# Seminar notes: a nanobody on a thioredoxin-like surface

Our target is a thioredoxin domain-containing protein from *Paenibacillus*; the sequence shown may be just one domain of it. Proteins of this fold often carry a pair of redox-active cysteines, and here C31 and C34 fit that pattern.

Target sequence: MREVSEQEVLSLIEQIELGKPFGVLMYTPLCGTCKAAMRMLHVVEAMLPEAELLQLNMNFSPRMVARYQVRSIPGLLLFYGNRRVEPLQVYEMRSVEHLFNIIKDVIR

The site is a patch of loops with short helical stretches. One side holds T28, P29, L30, C31 and G32, beside the cysteine pair. M58, N59, F60 and S61 form the middle and lead into P62 and V65. V70, R71, S72 and I73 complete it. Much of this is greasy, with polar N59 in the midst.

The binder is a nanobody, a single antibody domain that makes contact mainly through three loops, CDR1 to CDR3. Numbering simply runs along the chain.

Starting binder sequence: QVQLQESGGGLVQPGGSLRLSCAASGTTSNLYSMGWYRQAPGKERELVASIFIGGFADYAESVEGRFTISRDNVKNTLYLQMNSLKPEDTAMYYCRDFVTESWGQGTQVTVSS

Predicted structure:
Amino acid sequence: MREVSEQEVLSLIEQIELGKPFGVLMYTPLCGTCKAAMRMLHVVEAMLPEAELLQLNMNFSPRMVARYQVRSIPGLLLFYGNRRVEPLQVYEMRSVEHLFNIIKDVIR
Amino acid sequence: QVQLQESGGGLVQPGGSLRLSCAASGTTSNLYSMGWYRQAPGKERELVASIFIGGFADYAESVEGRFTISRDNVKNTLYLQMNSLKPEDTAMYYCRDFVTESWGQGTQVTVSS
Repeated sequence: MREVSEQEVLSLIEQIELGKPFGVLMYTPLCGTCKAAMRMLHVVEAMLPEAELLQLNMNFSPRMVARYQVRSIPGLLLFYGNRRVEPLQVYEMRSVEHLFNIIKDVIR
Repeated sequence: QVQLQESGGGLVQPGGSLRLSCAASGTTSNLYSMGWYRQAPGKERELVASIFIGGFADYAESVEGRFTISRDNVKNTLYLQMNSLKPEDTAMYYCRDFVTESWGQGTQVTVSS
């Protein structure tokens, strides 16, 4: 997954009606469950190349945390291609199949 | 613009304890997220613990269960309580504020008999 800055994600959100749906994994470097989620999402990224999946270090992301009330890591934010729809927030990283199905439904 | 100053390092025997402090100045508000890094001779600087303004913390596997990061938002000070110290913990320890990317000058911890 591509590492992004908070500013880059905020810019993508402002342009969402002109762009594709995308996902952002909120993580920290020391988080063990985040590493497991990254491994699962790496597989999903290979299975679903049309899905844009990004990763954002929460230590550098006070605006994203406040705006979406992110209270746990890992947290996957899935932005639809429509600014009128709030992003889906996924905090339970059950399996590759589970994440694949959720992400596939968002990018449709 | 944020200034960070570490203290509390020193020489300690294996199994001993030290408490590191990091005083933050140059800001009137609480810092969002801070961390402790360490750098042993000939090695890369590594993150060992981090803590958010909301108080939850994460630890590197090598120190989990032995080190505790905490913060005092009234004093604007970050702490690292280090217990059950091992020779492998010998390093220069640095405090960091993530958002401003500020570093302290470091404090030396030496664990030797």

Structures and outcomes alike are computed here; nothing has been measured at the bench, and whether any design really binds is unknown. Each step edits the reference, meaning the best design so far. Try guessing each outcome before reading on.

## Y32->W, F52->I, F98->L

Three aromatic residues of the binder change at once. In CDR1, Y32 hydrogen-bonds to the backbone of target M58 and packs against N59, S61, P62 and V65. In CDR2, F52 lies on T28, M58 and N59. In CDR3, F98 covers N59 and F60.

Taken together, these edits give a variant that may well bind the target far less tightly than the reference, by prediction. The reference stays. The model finds no placement it trusts, so there are no new contacts to read. One inference is that the aliphatic replacements at 52 and 98 give up flat aromatic surface, but the three edits can't be separated.

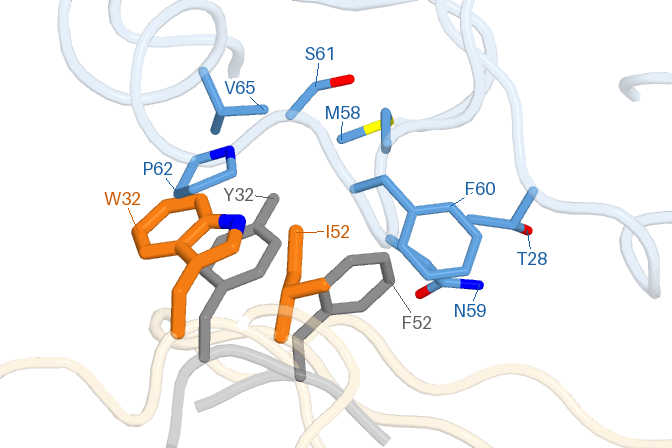
Y32->W and F52->I in close-up, old side chains gray and new ones orange, with target residues including M58, N59, P62 and V65 in blue. Dashes in these pictures mark polar contacts in a single prediction; the text goes by what most predictions agree on, which may be fewer bonds.

## Y32->G, F52->L, F98->R

The same three positions change again, from the same starting contacts: Y32 on M58 through V65, F52 on T28, M58 and N59, and F98 on N59 and F60.

Carrying this set, the binder is predicted to attach far less firmly, and the reference holds. Again no reliable pose emerges. Glycine has no side chain with which to replace tyrosine's contacts, and arginine puts a charge where F98 met F60. Either could plausibly hurt; the step doesn't say which does.

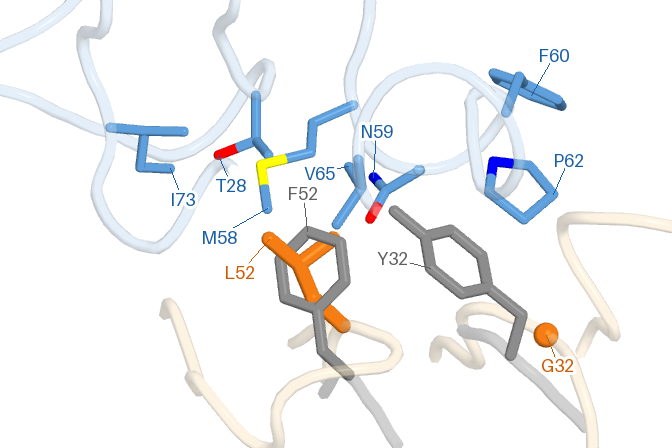
Y32->G and F52->L, with the variant laid onto the earlier design's pose, near target residues M58, N59, P62 and V65.

## Y32->L, F56->Y, R96->N

Y32 changes once more, with its hydrogen bond to M58 and its packing at stake. F56, in CDR2, has no steady contact with the target, and R96, in CDR3, only grazes F60.

Honestly, the triple mutant looks like a large step backward in the predictions, and the reference is unchanged. The model can't place it with confidence. Leucine is greasy but cannot make tyrosine's hydrogen bond, which may be part of the trouble. The other two edits remain possible contributors.

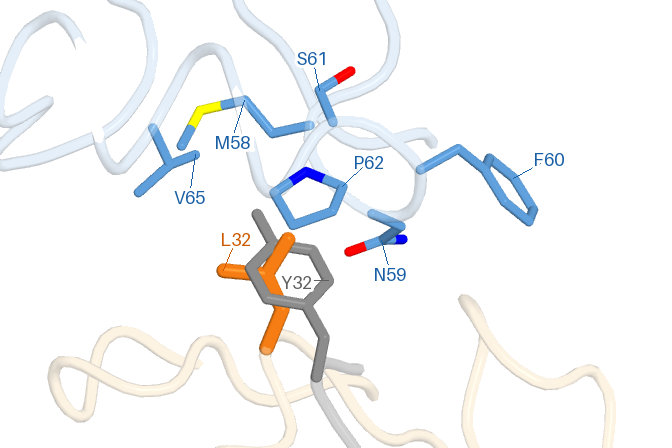
Y32->L in close-up, with target residues M58, N59, F60, S61, P62 and V65.

## Y32->H, F52->L, R96->F

Histidine now replaces Y32, leucine replaces F52 with its contacts to T28, M58 and N59, and phenylalanine replaces the grazing R96.

Curator note: with this set in place, the binder plausibly binds the target better, as modelled. It becomes the new reference. H32 keeps the hydrogen bond to the M58 backbone and all of tyrosine's packing, as a ring with polar atoms can. L52, though, keeps only M58, and F96 finds no steady partner. Elsewhere, binder E101 now rests on F60. These contacts don't fully explain the gain.

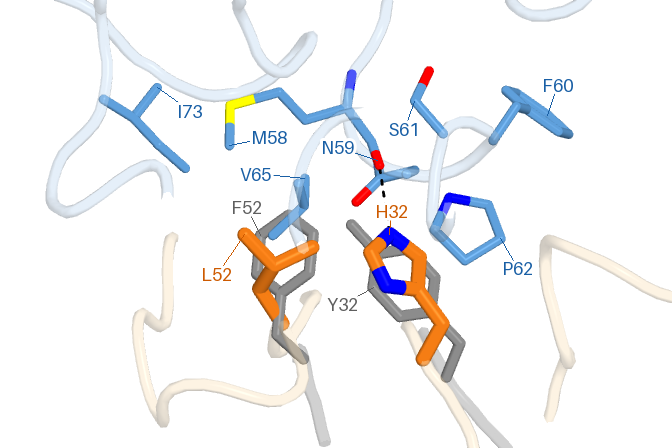
Y32->H and F52->L in close-up, with target residues including M58, N59, P62 and V65.

## S33->A, F96->R, F98->Q

S33, in CDR1, hydrogen-bonds to target N59 and packs against it. F96 has no steady contact, while F98 still covers N59 and F60.

Taken together, these edits yield a variant that may well bind far less tightly than the reference, on the model's reckoning. They are dropped. No dependable pose appears. Alanine cannot make serine's side-chain hydrogen bond, and glutamine swaps an aromatic ring for a polar chain; both are plausible costs, not isolated ones.

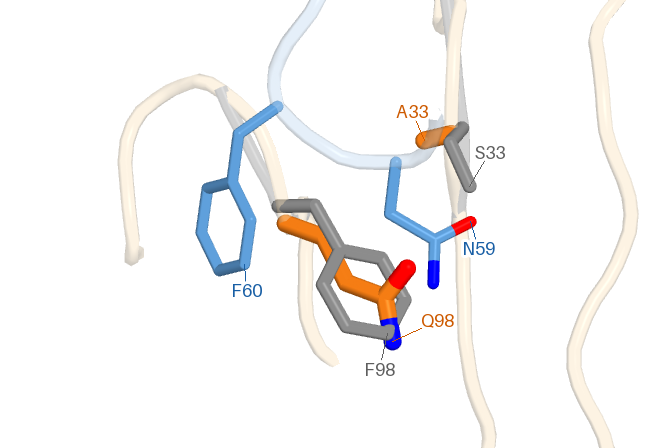
S33->A and F98->Q, with the variant laid onto the earlier design's pose, near target residues N59 and F60.

## S50->I, D58->Y, F98->T

Two of these positions are in CDR2: S50 just brushes L30, and D58 packs on L30 and C31. The third is F98, with its N59 and F60 contacts.

Carrying these edits, the binder is expected to attach far less firmly, so the reference stays put. The pose is again unreliable. Threonine is much smaller than phenylalanine and lacks its ring, a likely handicap beside F60, though the CDR2 edits may matter as much.

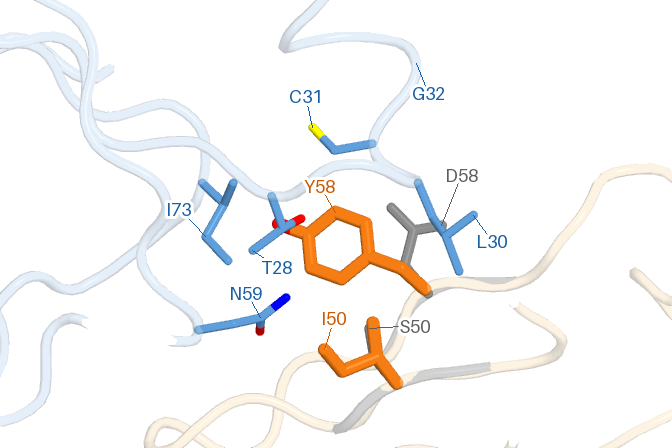
S50->I and D58->Y, with the variant laid onto the earlier design's pose, near target residues including T28, L30, C31 and N59.

## H32->I, D58->E, F98->Y

H32 holds the M58 backbone and packs from N59 to V65. D58 sits on L30 and C31, and F98 on N59 and F60. All three change.

Honestly, this mutant looks like a wash in the predictions, and the reference is kept. I32 retains only P62, while E58 keeps L30 but loses C31. Y98 keeps both old partners and adds a hydrogen bond to N59. S33 now bonds to N59's backbone instead of its side chain, and I53 reaches V65. A fair inference is that gains and losses roughly cancel.

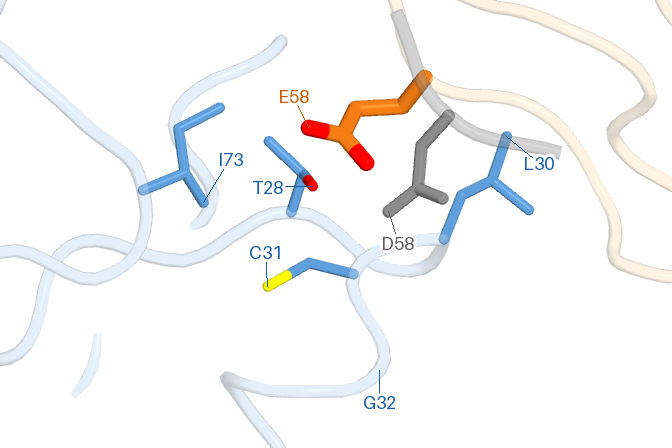
D58->E in close-up, with target residues T28, L30, C31, G32 and I73.

## S50->T, L52->H, D58->E

The edits now stay within CDR2. S50 brushes L30, L52 packs on M58, and D58 packs on L30 and C31.

Curator note: with these edits in place, the binder plausibly binds the target worse, by prediction, and the reference stands. The new side chains do find partners: H52 hydrogen-bonds to N59, and E58 bonds to T28 while keeping its packing. But H32, unedited, loses its hydrogen bond to M58 and its packing on N59 and P62. That loss may outweigh the new polar contacts.

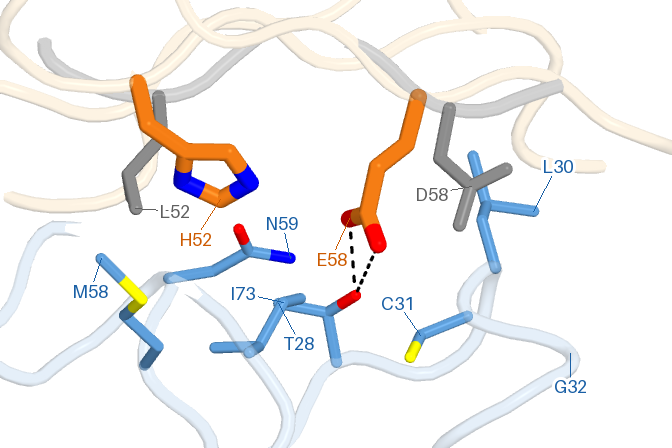
L52->H and D58->E in close-up, with target residues including T28, L30, C31, M58 and N59.

## S50->E, L52->F, Y59->R

S50 and L52 change again, from the same light touch on L30 and the same packing on M58. Y59, also in CDR2, only skims L30.

Taken together, these edits make a variant that may well bind more tightly than the reference, according to the model. It is the new reference. E50 hydrogen-bonds to T28, N59 and the backbone of L30, and packs on T28 and L30. F52 spreads over T28, M58, V65 and I73. R59 still only skims L30. The longer, charged E50 and the larger, aromatic F52 both offer likely reasons, but they arrive together.

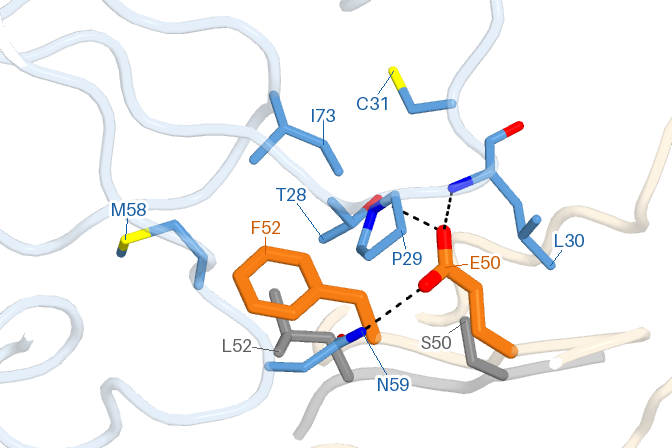
S50->E and L52->F in close-up, with target residues including T28, L30, M58, N59 and I73.

## H32->S, I53->V, R59->K

H32 now hydrogen-bonds to the backbones of M58 and N59 and packs on N59, P62 and V65. I53 leans on V65, and R59 skims L30.

Carrying this trio, the binder is predicted to attach less firmly; the reference is retained. S32 has no steady contact, whereas V53 and K59 touch just what their predecessors did. Serine's small side chain is therefore the likeliest culprit, an inference from contacts rather than an isolated test.

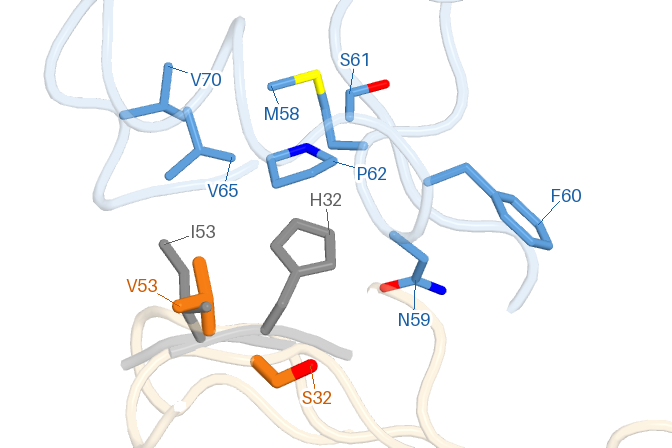
H32->S and I53->V in close-up, with target residues including M58, N59, P62 and V65.

## S33->G, F52->Y, F96->D

S33 holds N59, and F52 covers T28, M58, V65 and I73. F96 now packs on F60.

Honestly, this mutant looks like a big step backward in the computed ranking, and the reference remains. No credible pose is found. Glycine removes the serine side chain, and aspartate brings a charge to a spot where an aromatic ring met F60. Tyrosine at 52 can't be judged separately.

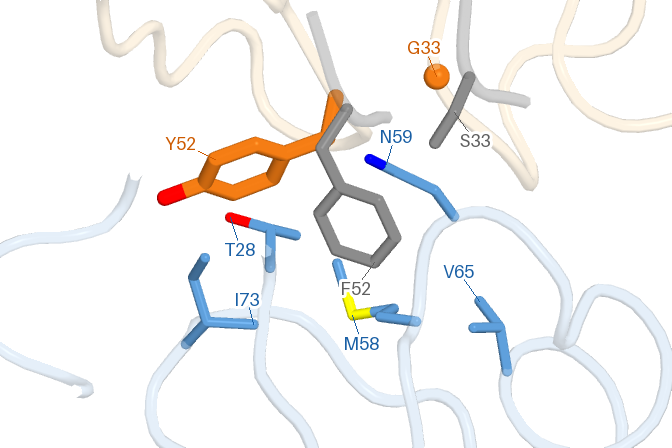
S33->G and F52->Y in close-up, with target residues T28, M58, N59, V65 and I73.

## T28->I, H32->Y, F56->I

The binder's own T28, in CDR1, touches nothing steadily. H32 holds the M58 and N59 backbones and packs on N59, P62 and V65. F56 packs on S72.

Curator note: with these edits in place, the binder plausibly binds the target better, as computed. It becomes the reference. Y32 bonds to the backbones of M58 and S61 and packs on N59, S61, P62 and V65. I28 still has no partner, and I56 merely grazes R71, S72 and I73. Tyrosine's added reach to S61 is the clearest contact gain, though the credit remains shared.

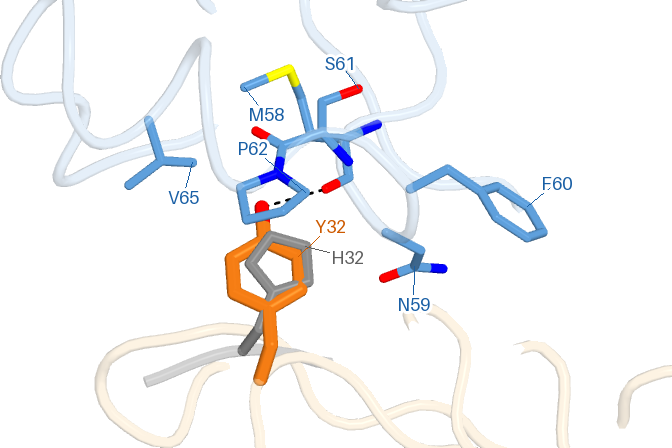
H32->Y in close-up, with target residues M58, N59, F60, S61, P62 and V65.

## E50->L, I56->N, E101->R

E50 carries the hydrogen bonds to T28, N59 and the L30 backbone. I56 grazes R71 to I73, and E101, in CDR3, packs on F60.

Taken together, these edits give a variant that may well bind far less tightly than the reference, the model suggests. They are not kept. The binder shifts on the target: L50 lands on M47 and F100, N56 bonds to E97, and R101 forms a salt bridge with E45. Leucine cannot make E50's hydrogen bonds, which may help loosen the old pose.

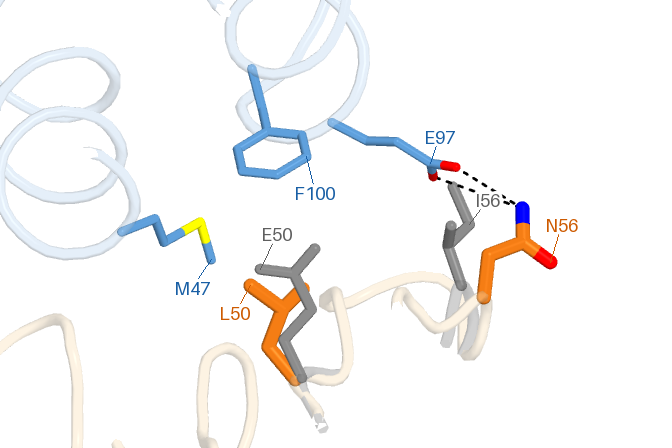
E50->L and I56->N, with the old binder laid onto the new pose, near target residues M47, E97 and F100.

## Y32->N, F98->N, E101->Q

Y32 holds the M58 and S61 backbones and packs through to V65. F98 covers N59 and F60, and E101 rests on F60.

Carrying these edits, the binder is expected to attach far less firmly, so the reference stays. The model offers no convincing pose. Two aromatic rings give way to small polar side chains, a likely loss on this greasy patch; glutamine's share is unknown.

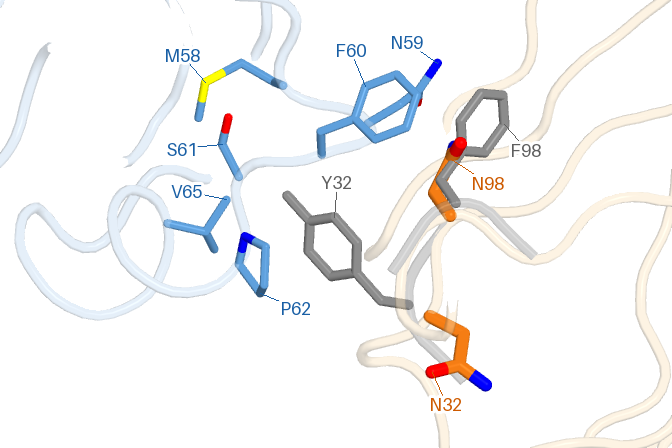
Y32->N and F98->N, with the variant laid onto the earlier design's pose, near target residues including M58, N59, F60 and P62.

## Y32->F, I53->F, F96->G

Y32 has the same contacts as before, I53 leans on V65, and F96 packs on F60.

Honestly, the mutant looks like a large step backward, by prediction, and the reference holds. F32 keeps only P62. It lacks tyrosine's hydroxyl, so the side-chain hydrogen bonds to M58 and S61 are gone. F53 still meets V65, but G96 loses F60. E50 also gives up its packing on T28, and D58 its packing on C31. The missing hydroxyl is a probable factor, not a proven sole cause.

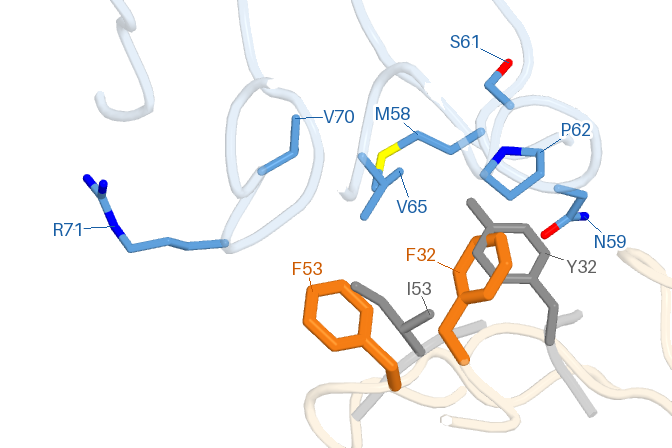
Y32->F and I53->F in close-up, with target residues including M58, S61, P62 and V65.

## S33->Y, D58->V, F98->T

S33 bonds to and packs on N59, D58 packs on L30 and C31, and F98 covers N59 and F60.

Curator note: with these edits in place, the binder plausibly binds the target far worse, in the model's view. The reference is unchanged. No trustworthy pose appears. Tyrosine is far bulkier than serine and may not fit beside N59, while threonine again lacks the ring of F98.

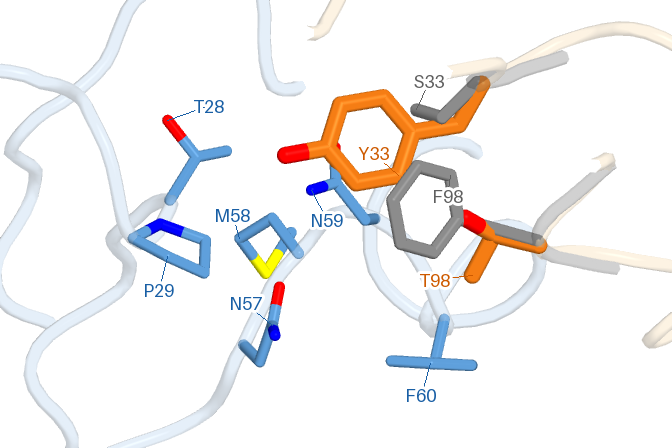
S33->Y and F98->T, with the variant laid onto the earlier design's pose, near target residues including M58, N59 and F60.

## E50->S, D58->S, F98->N

E50 bonds to T28, N59 and the L30 backbone. D58 packs on L30 and C31, and F98 on N59 and F60.

Taken together, these edits leave a variant that may well bind far less tightly than the reference, as predicted, and they are set aside. The pose is not reliable. Serine is shorter than glutamate and uncharged, so E50's network is probably hard to replace; the other losses may add to it.

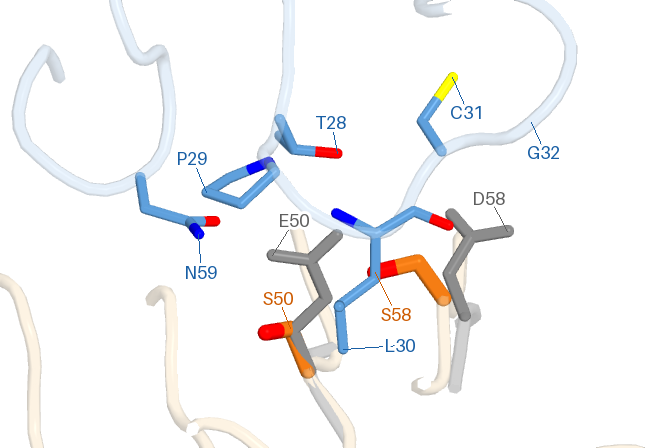
E50->S and D58->S, with the variant laid onto the earlier design's pose, near target residues including T28, L30, C31 and N59.

## Where the design ends

The overall best is the design that gained T28->I, H32->Y and F56->I. Against the start, it carries T28->I, S50->E, F56->I, Y59->R and R96->F, with Y32 and F52 back as they began. It is predicted to bind far better than the start, with a confident modelled interface.

Final binder sequence: QVQLQESGGGLVQPGGSLRLSCAASGTISNLYSMGWYRQAPGKERELVAEIFIGGIADRAESVEGRFTISRDNVKNTLYLQMNSLKPEDTAMYYCFDFVTESWGQGTQVTVSS

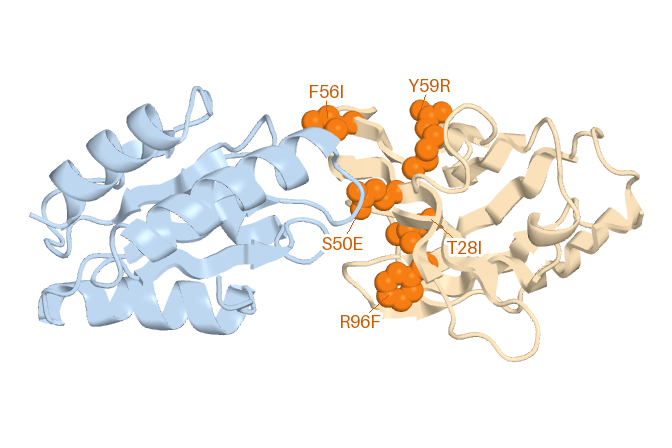
The whole final complex, target pale blue and binder pale orange, with side chains that differ from the start shown as orange spheres.

## What this target wants from a binder

The predictions favor a polar aromatic at binder position 32, to reach the backbones of M58 and S61 while packing toward V65. Tyrosine fits best and histidine serves. Isoleucine is tolerated in one combination, but sets carrying tryptophan, phenylalanine, leucine or small residues all fall behind.

At 50, they favor glutamate, which links T28, L30 and N59; no set with a replacement there matches it. At 52, phenylalanine gives the broadest greasy contact, though leucine appears in one improved set. At 98, keep an aromatic ring over N59 and F60: phenylalanine, or perhaps tyrosine. Every set with a non-aromatic residue there falls far behind.

Serine at 33 looks well matched to N59, since sets with alanine, glycine or tyrosine all fail badly. Aspartate at 58 is the safer choice beside L30 and C31, with glutamate sometimes tolerated. Phenylalanine at 96 can meet F60, and I53 supports V65.

What to avoid, then, is stripping out the aromatic rings, or trading E50 for something short or greasy. Because the edits came in groups, these are leanings to test one at a time, not settled rules.